Editing a minibinder against an actinomycete SCP domain

A histidine on a loop marked the binding site, alongside the edge of a strand and a second histidine on a helix. The target was an SCP domain-containing protein from Actinomycetes, and the binder was a 94-residue minibinder. Nothing was measured at the bench, so every structure and binding effect here was a computed prediction.

Target sequence: MTTKVSTQSPPSTDEQIVEEVLAHINAARKAEGLAALQLDDDLSRASALHNKLMINGCGLSHQCSGEGDIGKRFSAQGVRWSSAGENIGFGSSGSSAAAMIKAANGLTDSMLAETPPNDGHRKNLLSKGFTRIGLSIVRDSKGVTWMTQDFVG

Starting binder: MKVDIKYIKNLLNKKLGKLKRYIFIVEKDGKKQEYRADFDKDGKLIMFSSFNSDEDYKKIVKELKKKKIPFILFVGDITFEELLEFIKKLPKKQ

Structure prediction before any mutation:
Amino acid sequence: MTTKVSTQSPPSTDEQIVEEVLAHINAARKAEGLAALQLDDDLSRASALHNKLMINGCGLSHQCSGEGDIGKRFSAQGVRWSSAGENIGFGSSGSSAAAMIKAANGLTDSMLAETPPNDGHRKNLLSKGFTRIGLSIVRDSKGVTWMTQDFVG
Amino acid sequence: MKVDIKYIKNLLNKKLGKLKRYIFIVEKDGKKQEYRADFDKDGKLIMFSSFNSDEDYKKIVKELKKKKIPFILFVGDITFEELLEFIKKLPKKQ
């Protein structure tokens, strides 16, 4: 009698979305001759905690009530860093993974299209000084997809 | 909330029909936060975003004025809900 054991699970919808959004960001970095950002799970946990606060009443802010600034938020999750940045945004989307990826990549593209002096999102995305990224992409009950991109070097 | 409406209205009127992005600078407790609001052709808000910046807002404001890029400055407390309500009142497509 032969017993077959399978321990593999497919990536969750959240993992699929993060993988595609990261690939989109790193494709843009590669096009500019930059090294890929490495996804950091601890930093992504900081991103997710902040996204939750923004969705649950804070609105779009880099510091919600009950949390520290971005540096303290990253350190609270065990991330060591010498430089830090953050991009945040939201837009409406359908509920599928593909729709949420499209919304998140649309936000990223709008950030990348910026021109000086009003190019702070683009500067974060294309910084040579950052080496790691945390990501959280969450669709709220009102059909709004929120993205937090956290950067450290 | 303090807003220089006359300055902003004059600049926005020159670009109103084609302006898809508004820039807001909010100064609170010595901290500065810059927001971007993007609108579709029908005047619906389709994206709202921000980034972290440690630049002096006076330098940013000076450069925006020099390049004649429209922006709206708030000094003092404004909540996210109040900002959204203000955005709803901005001039729309003629």

In the starting model, the binder's fourth strand paired with the target's strand, with F48, S50 and N52 making backbone hydrogen bonds to target F90, I88 and E86, respectively. Binder Q33, S50, F51 and N52 gathered around target H62, the loop histidine, and F51 also lay against target H121. Binder Y35, F48 and F80 covered target L60, and binder R36 formed a salt bridge with target E114. A script chose the edits, applying each set to the best design so far.

The first design changed K to M at position 31, on the binder's third strand, and was predicted to bind worse than the start. K31 had no lasting contact with the target, and the edited binder could not be placed with confidence. The edit removed a positive charge, but the contacts did not explain the loss.

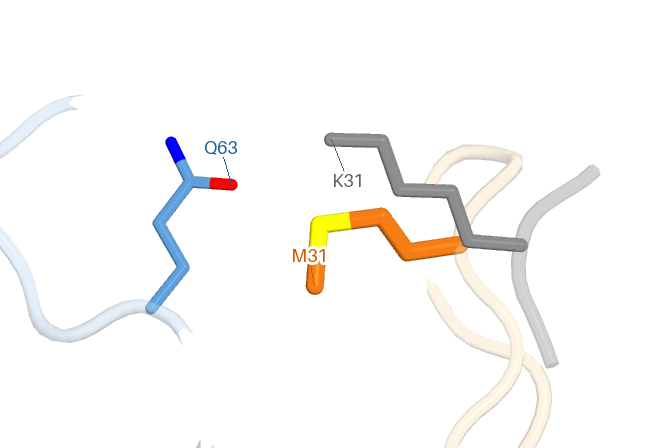
K to M at position 31 near target Q63, with the old side chain gray, the new one orange and the target's residues blue. In every panel, a dashed line is a polar contact in that particular model; the discussion ignores those that don't recur across predictions.

With E to D at position 81, predicted binding came out about equal to the start. E81, on the third helix, only grazed target G57, and the shorter aspartate made no consistent contact. So marginal a touch apparently mattered little, and the starting design stayed in place.

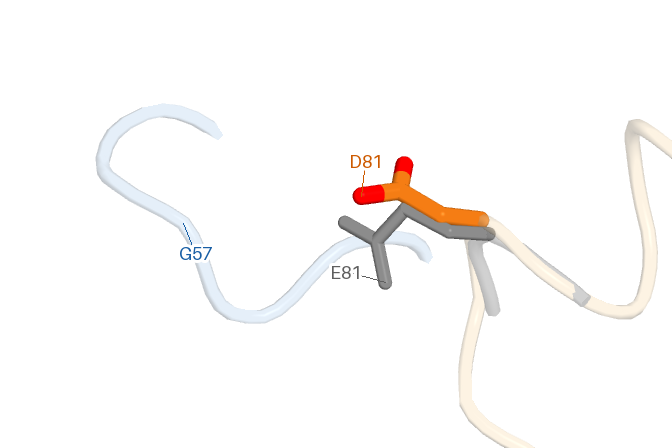
E to D at position 81 near target G57.

The binder with I to L at position 23 and S to D at position 50 was predicted to underperform the start. I23, on the second strand, had rested against target N118. S50 had hydrogen-bonded to target H62 and sat against L60 and I88. No reliable pose emerged. A charged group may have been hard to accommodate in that close, partly hydrophobic spot, though either edit could have been responsible.

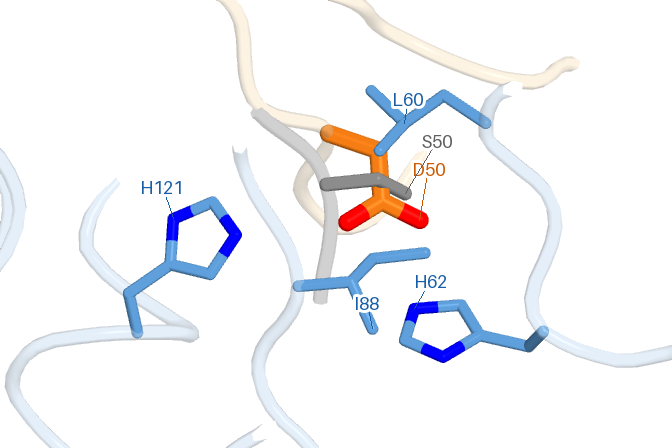
S to D at position 50 among target L60, H62, I88 and H121.

For the variant with N to E at position 52, the modelled interface bound far better. Like asparagine, the glutamate lay against target H62 and I70 and paired with the backbone of E86, but its backbone now hydrogen-bonded to N124 instead of H62. Binder S50 shifted from target L60 toward H62, while binder Y35 and D38 lost hydrogen bonds. The longer side chain may have let this end of the strand seat more favorably. This became the best design so far.

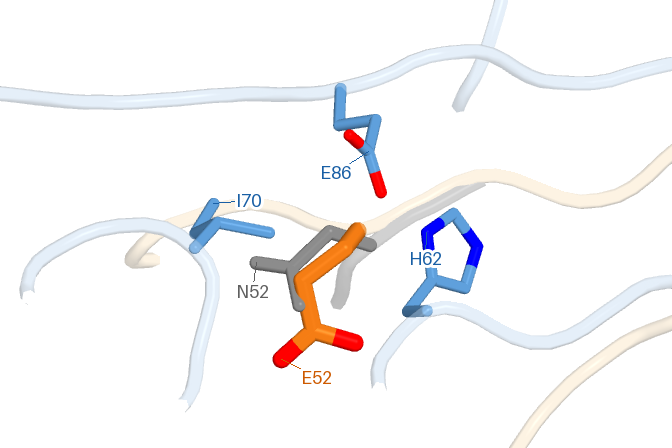
N to E at position 52 beside target H62, I70 and E86.

Relative to the best design so far, L to M at position 64 was predicted to weaken binding. L64, on the second helix, had only brushed target P117 and N118. Methionine settled against N118 and binder D38 regained its hydrogen bond to target S110, but binder K67 came away from target P117. That loss may have outweighed the gains, and the edit was set aside.

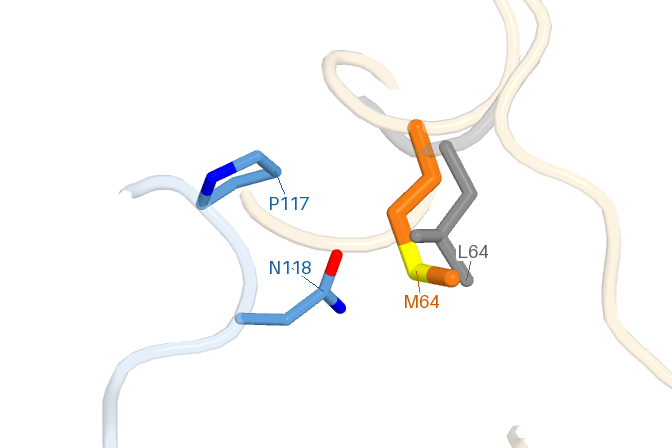
L to M at position 64 beside target P117 and N118.

With M to F at position 1 and Y to N at position 35, computed binding came out far weaker, and the binder's placement was uncertain. M1 had no regular contact, whereas Y35, on the third strand, had lain against target L60. Trading that ring for a small polar amide was the likelier cause, although the edits were not separated.

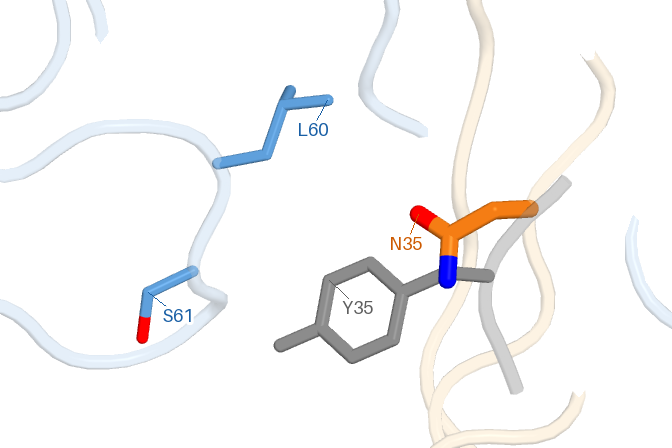
Y to N at position 35 near target L60 and S61.

The binder with L to N at position 12 was predicted to fall far short of the best design so far. L12, on the first helix, had no persistent target contact, yet the variant had no dependable pose. Asparagine is polar and a poor helix former, so it may have disturbed the binder's own fold.

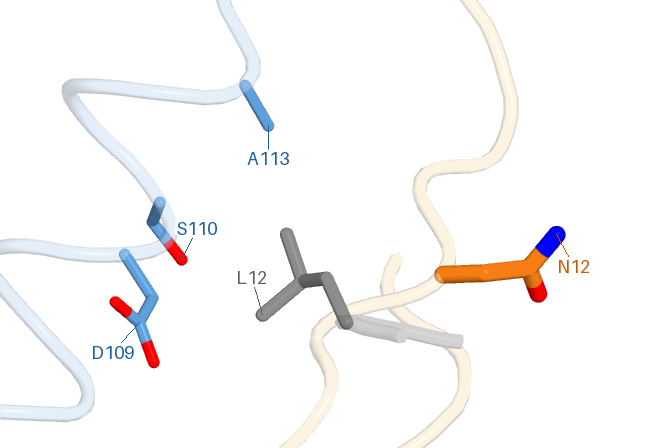
L to N at position 12, with target D109, S110 and A113.

For the variant with K to Y at position 9, the predicted interface bound far worse. K9 sat in a loop without holding on to the target, and with an aromatic ring in place of its charge, no convincing complex formed. The contacts offered no explanation.

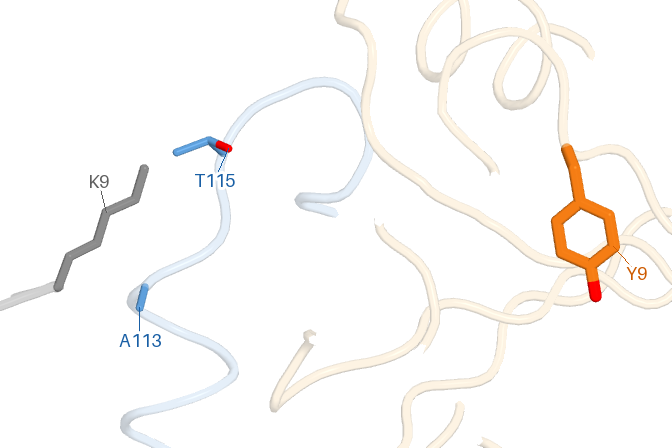
K to Y at position 9, laid onto the earlier design's pose, with target A113 and T115.

Relative to the best design so far, Q to E at position 33 was expected to make binding much worse. Q33, on the third strand, had rested against target H62, which glutamate scarcely reached. Binder R36 moved from target N118 to S110, and binder M47 left target G106. The two side chains are nearly the same shape, so the new charge or the loss of the amide's hydrogen-bond donor seemed the likely cause.

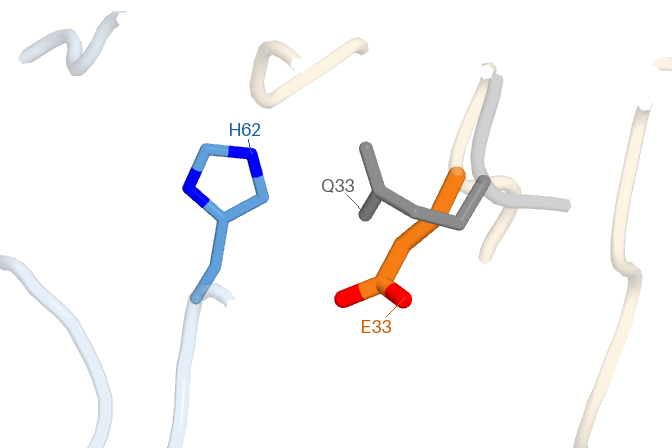
Q to E at position 33 beside target H62.

With S to N at position 50, predicted binding came out far weaker. Serine had hydrogen-bonded to target H62 while its backbone held I88 and H121, and the asparagine variant gave no trustworthy pose. Together with the earlier aspartate, this suggested little room for a larger side chain in the middle of the paired strand.

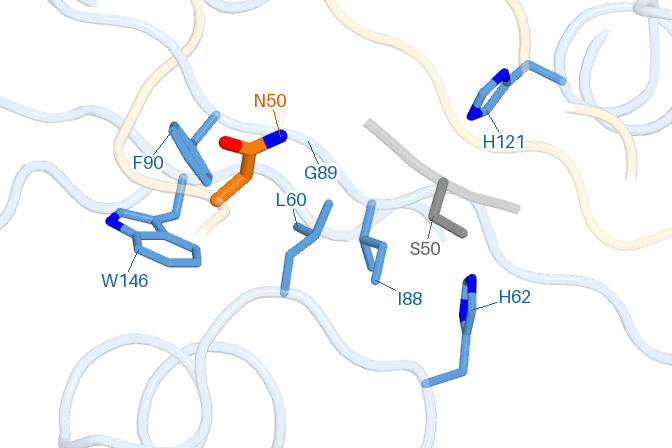
S to N at position 50, laid onto the earlier design's pose, among target L60, H62, I88, F90 and H121.

The binder with F to M at position 48 and L to M at position 64 was predicted to outbind the best design so far. M48 kept phenylalanine's contacts with target L60 and F90, including the backbone pairing, and M64 again met target N118. Binder Y35 and D38 recovered hydrogen bonds to the target's L60 backbone and S110, while binder M47 and K67 lost contacts. Since M64 alone had fared worse, the edit at 48 appeared to make the difference, perhaps because a flexible chain fitted the hydrophobic patch more easily than a ring. Both edits were carried forward.

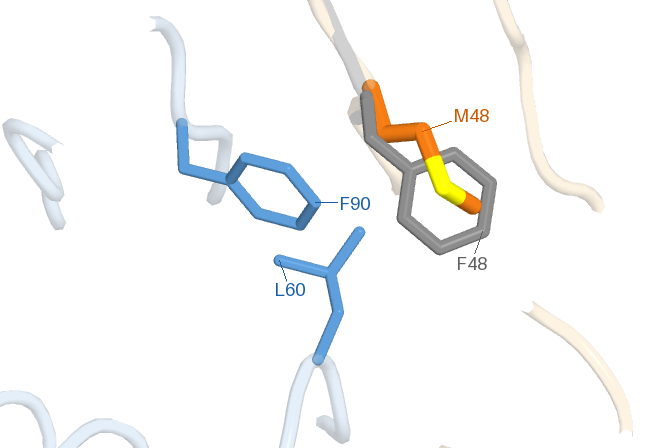
F to M at position 48 against target L60 and F90.

For the variant with Y to H at position 35 and I to V at position 46, the interface was computed to bind worse. Histidine still lay against target L60 but lacked tyrosine's hydrogen bond to its backbone, and binder D38 let go of target S110. Position 46, on the fourth strand, skimmed target F90, G91 and S92 with either side chain. The shorter reach at 35 was a plausible cause, but was not isolated.

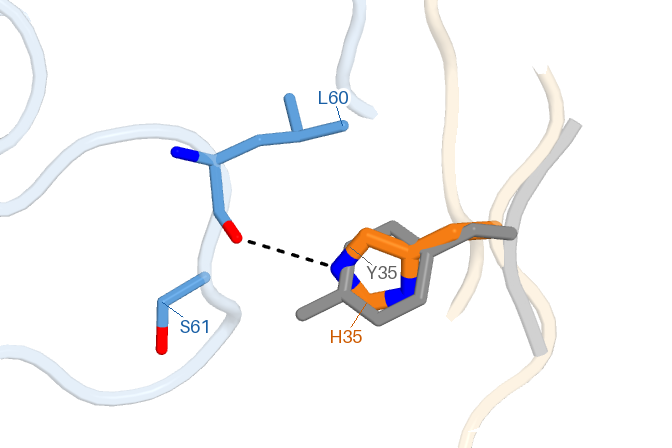
Y to H at position 35 beside target L60 and S61.

Relative to the best design so far, E to F at position 34 was predicted to improve binding. Both side chains only grazed target N118, and the changes appeared at neighbors on the third strand. Binder Q33 gained a hydrogen bond to the backbone of target H62. Binder R36 left target N118 and bonded to the side chain and backbone of S110, which binder R21 released. Phenylalanine favors strands and may have helped by positioning these neighbors. The edit was kept.

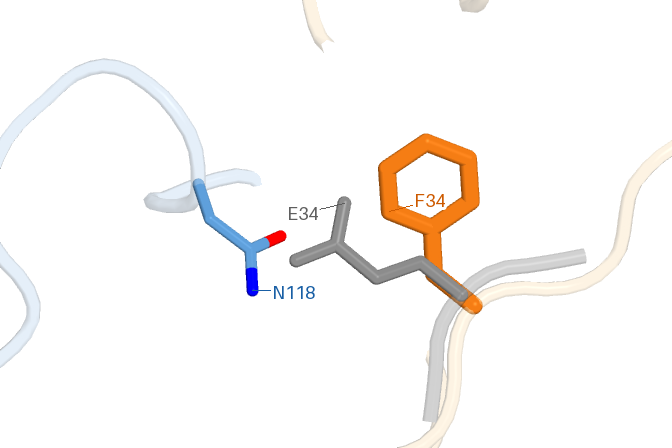
E to F at position 34 near target N118.

With Y to L at position 7 and F to Y at position 51, predicted binding came out about equal to the best design so far. Position 7, on the first strand, stayed clear of the target. Y51 kept the ring against target G120 and H121 and gained a hydrogen bond to N118, but lost its backbone bond to H121. Binder I60 also reached target N118. The gains and loss may have cancelled, and neither edit was kept.

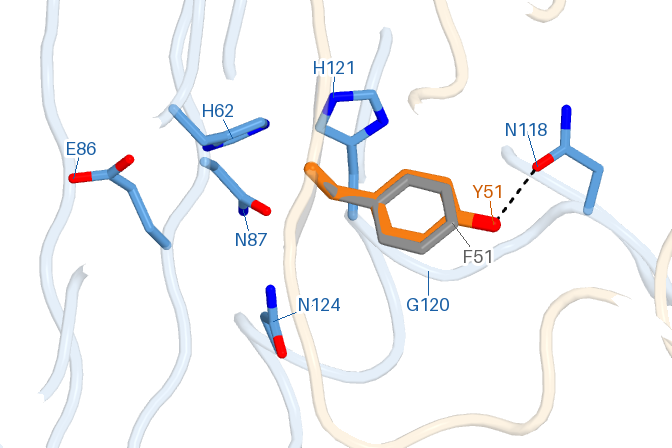
F to Y at position 51 among target H62, N118, G120 and H121.

The binder with K to L at position 67 and F to L at position 80 was predicted to underperform the best design so far. L67, on the second helix, made firmer contact with target P117. On the third helix, L80 retained target F90 but no longer reached G59 or L60, and binder Q33 lost its bond to target H62. Poorer coverage at 80 may have been the cost, though the edit at 67 could have contributed.

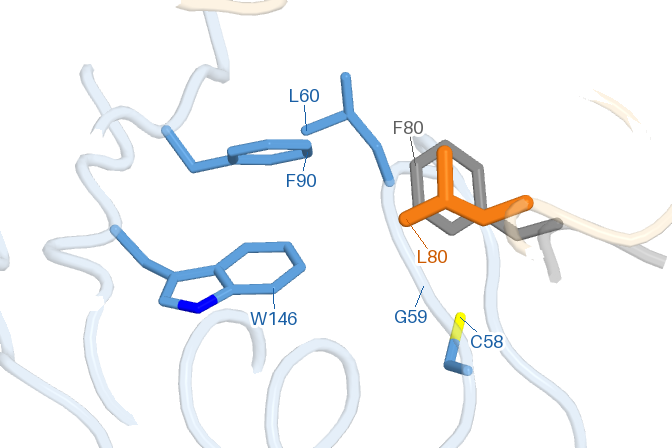
F to L at position 80 near target G59, L60 and F90.

For the variant with F to Y at position 80, the modelled interface bound far worse. Tyrosine stayed on target G59 and L60 but exchanged F90 for W146. Binder Q33 and S49 lost hydrogen bonds to target H62 and H121, respectively, and binder M64 left target N118. The added hydroxyl seemed to fit this hydrophobic patch poorly and to shift the binder more widely.

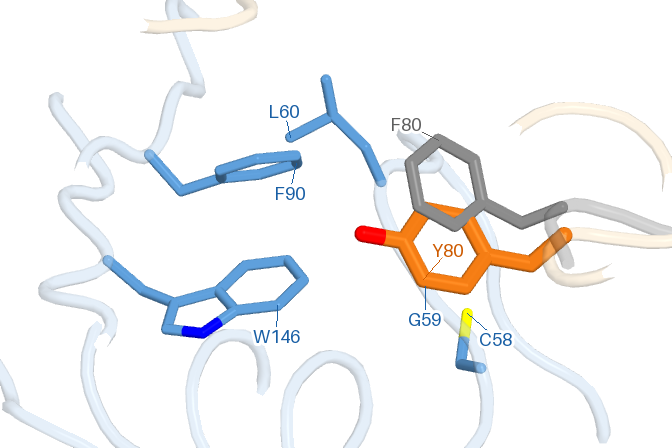
F to Y at position 80 near target G59, L60, F90 and W146.

Relative to the best design so far, the design with S to N at position 50 and E to D at position 52 was predicted to bind far worse. The backbone pairing survived, but N50 lacked serine's side-chain hydrogen bond to target H62, and the shorter D52 no longer reached target I70. Binder Q33 and R36 also lost backbone partners at target H62 and S110. Asparagine at 50 had already done badly alone, so the share due to D52 was unclear.

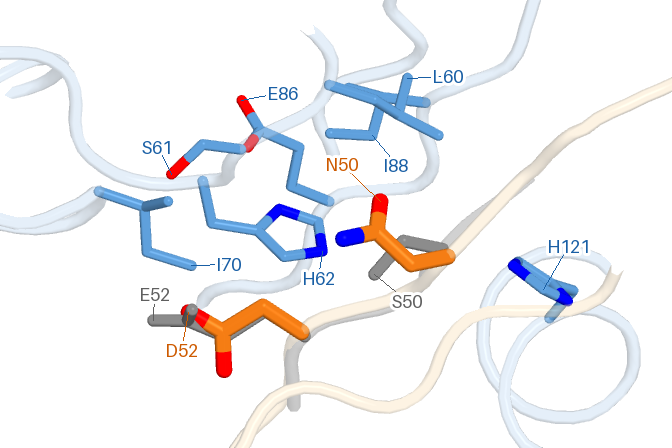
S to N at position 50 and E to D at position 52, with target H62, I70, E86, I88 and H121.

With F to L at position 51, computed binding came out far weaker than for the best design so far. Leucine still touched target G120 and H121, but its backbone no longer hydrogen-bonded to H62 or H121, and binder S49 lost its hold on H121 too. Since tyrosine had been tolerated, a flat ring may have been what held this stretch against the histidines.

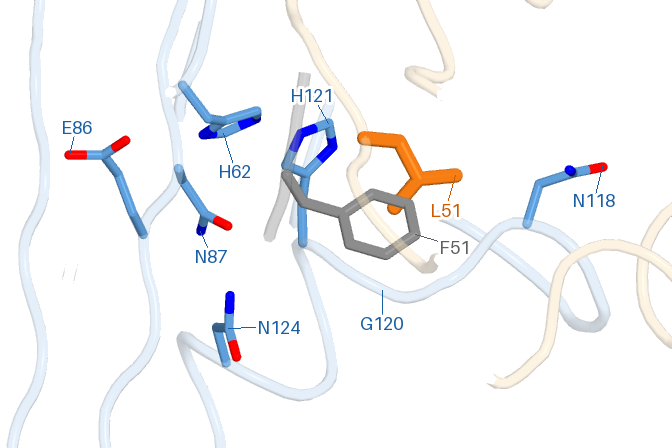
F to L at position 51 among target H62, G120 and H121.

The best design overall combined E to F at position 34, F to M at position 48, N to E at position 52 and L to M at position 64. It was predicted to bind far better than the start, with a confidently modelled interface.

Final binder: MKVDIKYIKNLLNKKLGKLKRYIFIVEKDGKKQFYRADFDKDGKLIMMSSFESDEDYKKIVKEMKKKKIPFILFVGDITFEELLEFIKKLPKKQ

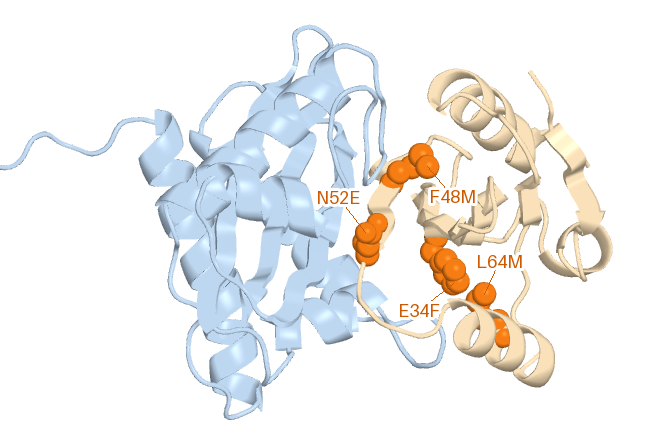
The final complex, with the target pale blue, the binder pale orange and the side chains that differ from the start as orange spheres.

The predictions favored a binder strand, positions 48 to 52, paired with target F90, I88 and E86 and fitted closely against H62 and H121. Along it, they preferred methionine at 48, a small hydrogen-bonding serine at 50, an aromatic ring at 51 and glutamate at 52. Around target L60, they favored phenylalanine at 80 and a tyrosine at 35 long enough to bond to the target's backbone. Neutral glutamine at 33 suited target H62, and phenylalanine at 34 appeared to help indirectly. Binder R36 and E55 made salt bridges with target E114 and K123 in the final model, though neither position was varied.

The predictions argued against larger side chains at 50, an acid at 33, leucine at 51, a hydroxyl on the ring at 80, and methionine at 64 without its partner at 48. Smaller residues at 35 and 80 also fared poorly, though only in paired edits. Positions 9, 12 and 31 had no steady hold on the target, yet the edits tried there all weakened predicted binding, so a lack of contact did not make a position safe to change.